# Fitting a nanobody to a helix and strand of an acetyltransferase

The surface this nanobody covers is made of a helix, a short loop and a neighboring strand, with hydrophobic and charged side chains close together. It belongs to the [ribosomal protein bS18]-alanine N-acetyltransferase of Desulfobacter sp. All structures and binding changes here are computed, not measured.

Target sequence: MSNDNARNYAVRHHSPAKSKDIIGYICYRVFSDKMHILKVAVALEWRGKGIASWLINACLKRTVKIGVGAAFLEVRCSSISAVKLYLKLGFDIVEKRKNYYLNPKEDASVMTRTLKEES

Starting nanobody: QVQLVESGGGLVQAGDSLRLSCAASGRISNRYIVAWFRQAPGKEREFVAAIFLRADITYYADSVRGRFTISKDNAKNTVNLRMNSLKSEDTAIYYCAAVRSRGNIDLDSENEYDYWGQGTQVTVSS

Here is the predicted structure of the unmutated complex.
Amino acid sequence: MSNDNARNYAVRHHSPAKSKDIIGYICYRVFSDKMHILKVAVALEWRGKGIASWLINACLKRTVKIGVGAAFLEVRCSSISAVKLYLKLGFDIVEKRKNYYLNPKEDASVMTRTLKEES
Amino acid sequence: QVQLVESGGGLVQAGDSLRLSCAASGRISNRYIVAWFRQAPGKEREFVAAIFLRADITYYADSVRGRFTISKDNAKNTVNLRMNSLKSEDTAIYYCAAVRSRGNIDLDSENEYDYWGQGTQVTVSS
């Protein structure tokens, strides 16, 4: 039984034409001193523009301000572009979880980052 | 400090397979990333493959994916590169490189790696 406050956070781009399109979102939760990134998604037409990096960095900054000391996530081992993205964002591969994903079945890379206020 | 020695290079025919080995001395722990780079005549050194020793997770350049396999051999304490379906464009000096795993690493960049072997020549004749 958990009393932790899980957070889902959608970020949208608001155009001057008053159209409100969701271009990406991040789902995460905070347990004690750790942030667990659950999902990061960017709309197909907005990929390749650095939006995932921006979303992740924005949420990391928010969680550092509330005293969170580390972030972690899982990513499919075959998702090489995602692994490279997280490496460049300061995450490090620390573990493999066998058969973590289904449909299709696949191992996960577990990645972590220590959070510092002025990094 | 870490010393790396490559072996297994040679002259082969297109379509053949070849296995390179990287033997490490010193303090290579499971915290290291080991990678293979290669340099063809007149070209810049390019990334081939890497393995994260702690998690046994592998990563490949697009040009070799599906043909090359990087693996750790715990019994021999080596990192190996098995190269199948070799092509003339695979002709190069192959280098083993290592770096302690950390955040903010660009896995494809040779400048990230602290330790380098002297290289082993692979020549693929058509």

Numbering runs sequentially along each chain, without an antibody scheme. The binder's CDR2 loop initially meets target Cys77, helix residues Ile80, Lys84 and Leu87, and strand residues Ile93 and Val94. Its CDR3 reaches target Leu87 and Asp92. Each mutation is made in the incumbent, the best binder so far, and judged against it.

## Around target Leu87 and Asp92

Is the Ser101Leu mutant a poorer binder than the starting design? Yes, it is predicted to be far poorer. Ser101, in CDR3, hydrogen-bonds to target Asp92. Leucine cannot make that bond, and the model finds no reliable placement for the mutant.

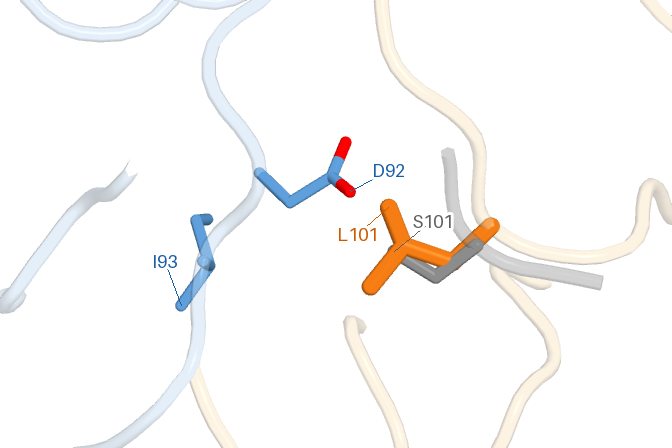
Ser101Leu near Asp92 and Ile93, with the old side chain gray, the new one orange and these target residues blue. Only one of the repeated predictions is pictured each time, with dashes for its possible hydrogen bonds; the description keeps to bonds found in a majority of the models.

Does Phe52Asp strengthen the hold on the target? No, predicted binding gets much weaker. Phe52, in CDR2, rests against target Leu87 and Ile93. The mutant has no dependable pose, but a charge probably suits these hydrophobic neighbors badly.

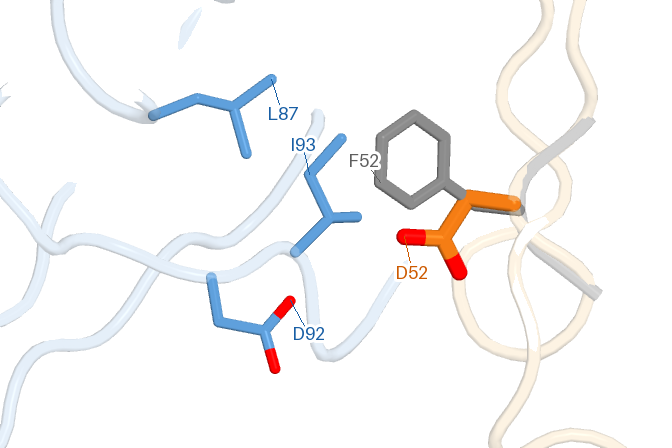
Phe52Asp, laid onto the earlier design's pose, with target Leu87, Asp92 and Ile93.

Is Ile105Tyr harmful or helpful to the complex? Neither; it is roughly neutral in the model, and the incumbent stays. Both side chains lie against target Leu87 from CDR3. Binder Asp106 gains contact with target Lys88 while binder Tyr59 loses its hydrogen bond to target Lys84, changes that may offset each other.

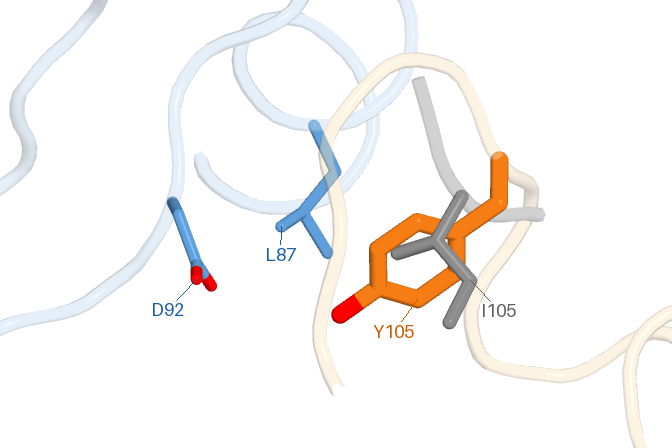
Ile105Tyr with target Leu87 and Asp92.

## Along the target strand

Would you keep the Ala55Asp mutant or drop it? Drop it; predicted binding suffers. Ala55, in CDR2, only grazes target Ile93 and Lys96. Aspartate might seem a partner for that lysine, but no trustworthy pose emerges to support the pairing.

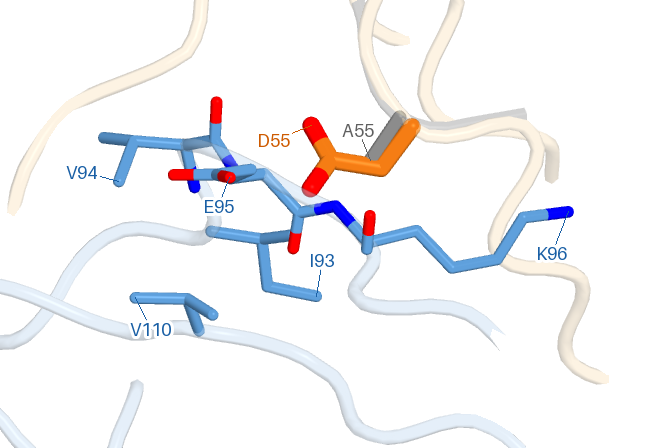
Ala55Asp, laid onto the earlier design's pose, with target Ile93, Val94, Glu95 and Lys96.

Is Ala55Leu a poorer binder than the incumbent? Yes, the model rates it poorer and cannot place it with confidence. Since a charged and a hydrophobic replacement both lose ground, room beside the strand may be limited.

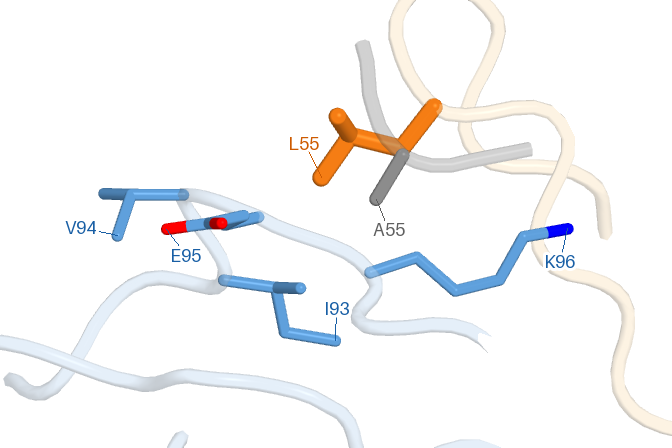
Ala55Leu with target Ile93, Val94, Glu95 and Lys96.

## The target loop and helix

Does Gly103Asn strengthen binding? No, it is predicted to weaken it greatly. Gly103, in CDR3, brushes target Leu87, Gly90, Phe91 and Asp92. The mutant's position is uncertain, but a side chain could crowd this spot or disfavor a backbone shape that glycine allows.

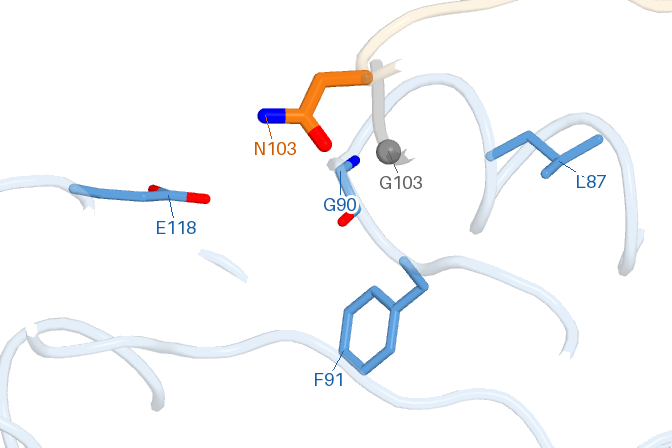
Gly103Asn with target Leu87, Gly90 and Phe91.

Is Tyr59Ile harmful or helpful? Helpful in the model, so it becomes the incumbent. Tyr59, in CDR2, touches target Ile80 and Lys84 and hydrogen-bonds to the lysine. Isoleucine keeps only the Ile80 contact. Elsewhere, binder Asp56 gains a backbone hydrogen bond to target Lys96, binder Ile105 bonds backbone to backbone with target Leu87, and binder Asp106 meets target Lys88, though binder Ile57 leaves target Cys77. The smaller side chain may let both loops settle better.

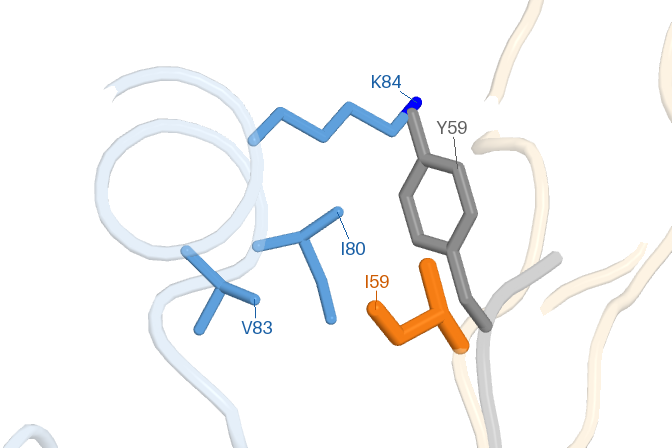
Tyr59Ile with target Ile80, Val83 and Lys84.

Would you keep Ile59Thr or drop it? Drop it; computed binding declines. Threonine touches target Lys84 as well as Ile80, and binder Ile57 returns to target Cys77. However, CDR2 loses contacts with target Glu95 and Lys96, including the bond from binder Asp56. A fully nonpolar side chain seems to suit Ile80 better than either hydroxyl-bearing one.

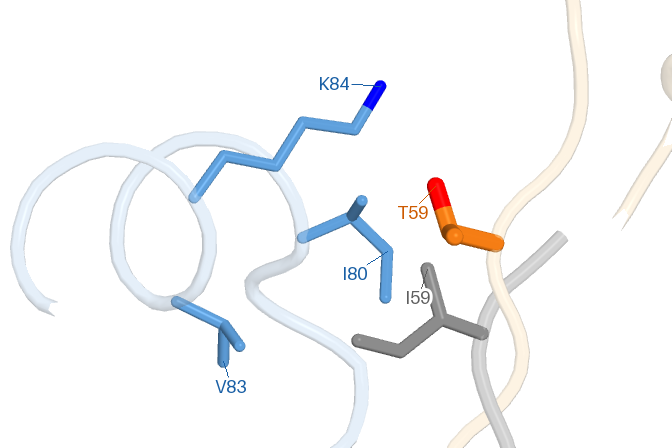
Ile59Thr with target Ile80, Val83 and Lys84.

## Where helix, loop and strand meet

Is the Phe52Val mutant a poorer binder than the incumbent? No, it is predicted to be better, and it carries forward with Ile59. Valine gives up target Leu87 but keeps Ile93. Binder Arg54 now reaches target Ile93, and binder Ile57 shifts from that residue to target Cys77 and Val83. Binder Ala55 loses target Glu95, and binder Asp56 loses its backbone bond to target Lys96. Taken with the aspartate result, this suggests position 52 needs nonpolar character more than bulk.

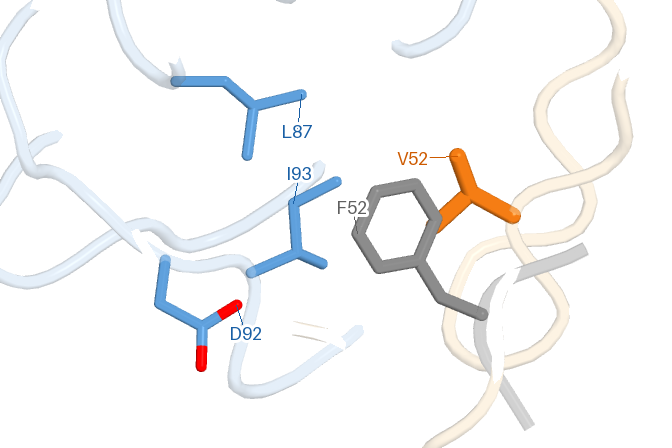
Phe52Val with target Leu87, Asp92 and Ile93.

Does Gly103Pro tighten the hold on the target? No, modelled binding falls sharply, and no credible pose remains to replace glycine's light contacts around the target loop. Proline adds bulk and restricts the backbone, so, as with asparagine, lost space or flexibility is a plausible cause.

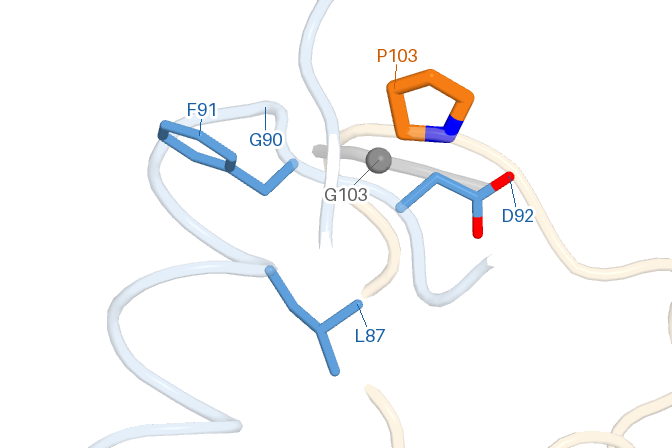
Gly103Pro with target Leu87, Gly90, Phe91 and Asp92.

Is Ile57Leu harmful or helpful? Harmful, by prediction. Ile57, in CDR2, touches target Cys77 and Val83, whereas leucine reaches only Cys77. Binder Arg54 also loses target Ile93, binder Ile59 loses a contact with target Lys84, and a salt bridge from binder Asp106 to target Lys88 disappears. The two side chains are equal in size, so shape probably matters.

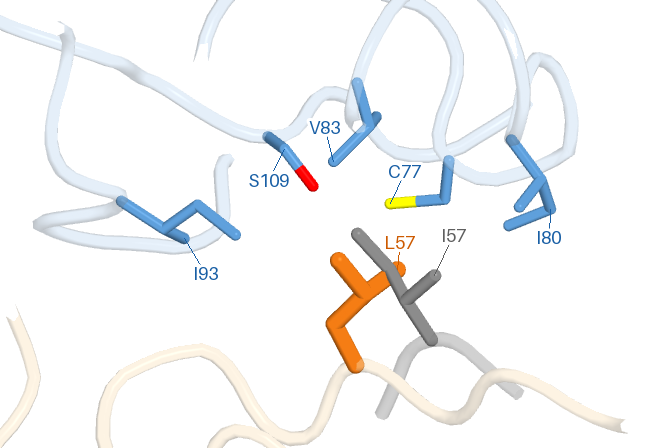
Ile57Leu with target Cys77, Ile80, Val83 and Ile93.

Would you keep Leu107Phe or drop it? Drop it; predicted binding suffers badly. Leu107, in CDR3, sits against target Leu87. The rigid ring may not fit against the helix, though the mutant is too uncertainly placed to confirm this.

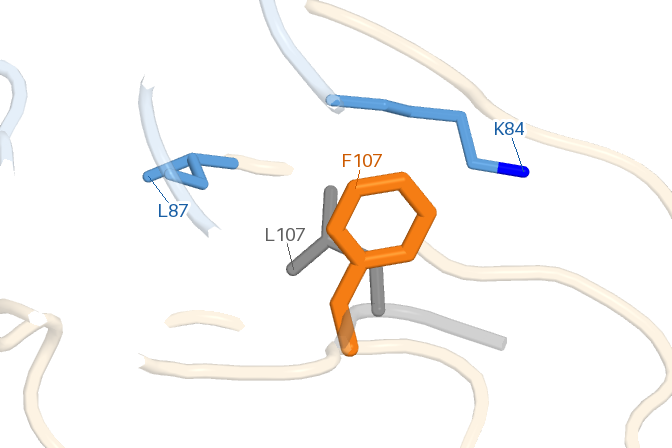
Leu107Phe with target Lys84 and Leu87.

## Target Asp92 and the hydrophobic patch

Is Ser101Arg a poorer binder than the incumbent? Yes, far poorer in the model. Arginine could in principle replace serine's hydrogen bond with a salt bridge to target Asp92, yet no convincing complex results. It may be too long.

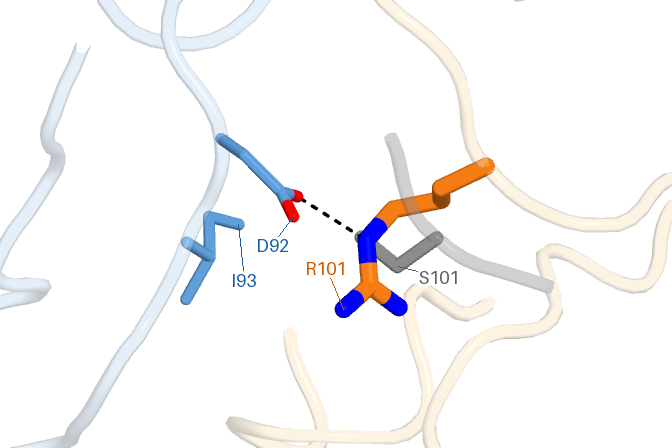
Ser101Arg with target Asp92 and Ile93.

Does Ser101Asn strengthen binding? No, it is expected to be much weaker, again without a reliable pose. Asparagine can donate hydrogen bonds, so polarity alone seems insufficient. All three replacements are larger than serine, suggesting a tight fit beside target Asp92.

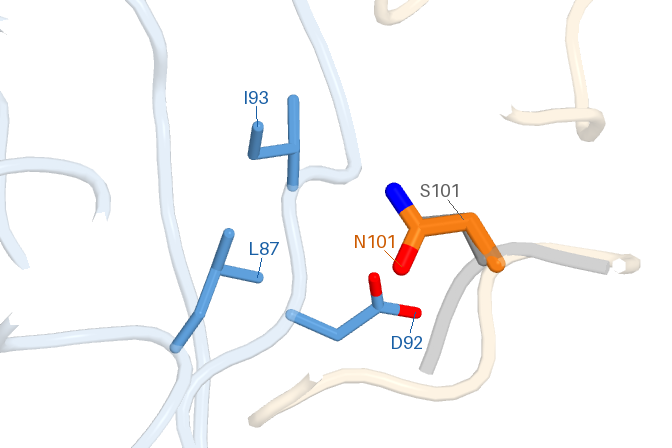
Ser101Asn, laid onto the earlier design's pose, with target Leu87, Asp92 and Ile93.

Is Ile57Phe harmful or helpful to the complex? Helpful by prediction, and it becomes the incumbent. Phenylalanine leaves target Cys77, keeps Val83 and adds Ile80 and Ile93. Binder Ala55 regains target Glu95. Binder Arg54 loses target Ile93, binder Ile105 its backbone bond to target Leu87, and binder Asp106 its contact with target Lys88. The broad ring appears to span helix and strand as neither isoleucine nor leucine does.

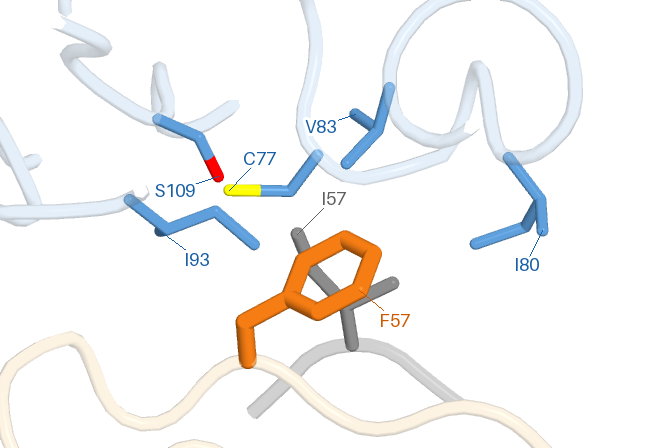
Ile57Phe with target Cys77, Ile80, Val83 and Ile93.

## What this target wants

The best design combines Tyr59Ile, Phe52Val and Ile57Phe. It is predicted to bind far better than the start, with moderate confidence in its modelled interface.

Final nanobody: QVQLVESGGGLVQAGDSLRLSCAASGRISNRYIVAWFRQAPGKEREFVAAIVLRADFTIYADSVRGRFTISKDNAKNTVNLRMNSLKSEDTAIYYCAAVRSRGNIDLDSENEYDYWGQGTQVTVSS

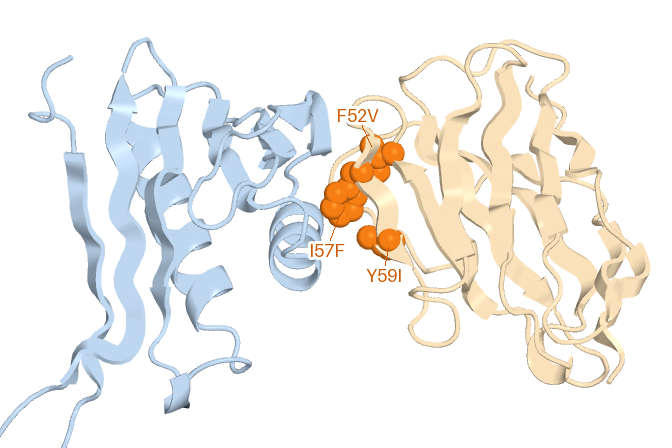
The final complex, with the target pale blue, the binder pale orange and side chains that differ from the start as orange spheres.

The predictions favor covering target Ile80, Val83 and Ile93 with well-shaped hydrophobic side chains from CDR2: compact valine at 52, an aromatic ring at 57 and isoleucine at 59. In CDR3 they favor leucine at 107 against target Leu87, serine at 101 bonded to target Asp92, and glycine at 103. Position 105 accepts isoleucine or tyrosine.

Polar contacts surround this core, though their individual worth is untested. Binder Arg54 hydrogen-bonds to the backbone of target Val94, and binder Asn104 to the backbones of target Leu87 and Gly90. Binder Asp56 and Asp108 form salt bridges with target Lys96 and Lys84, respectively.

The predictions argue against enlarging binder positions 55, 101 or 103, and against aspartate at 52, leucine at 57, threonine at 59 and phenylalanine at 107.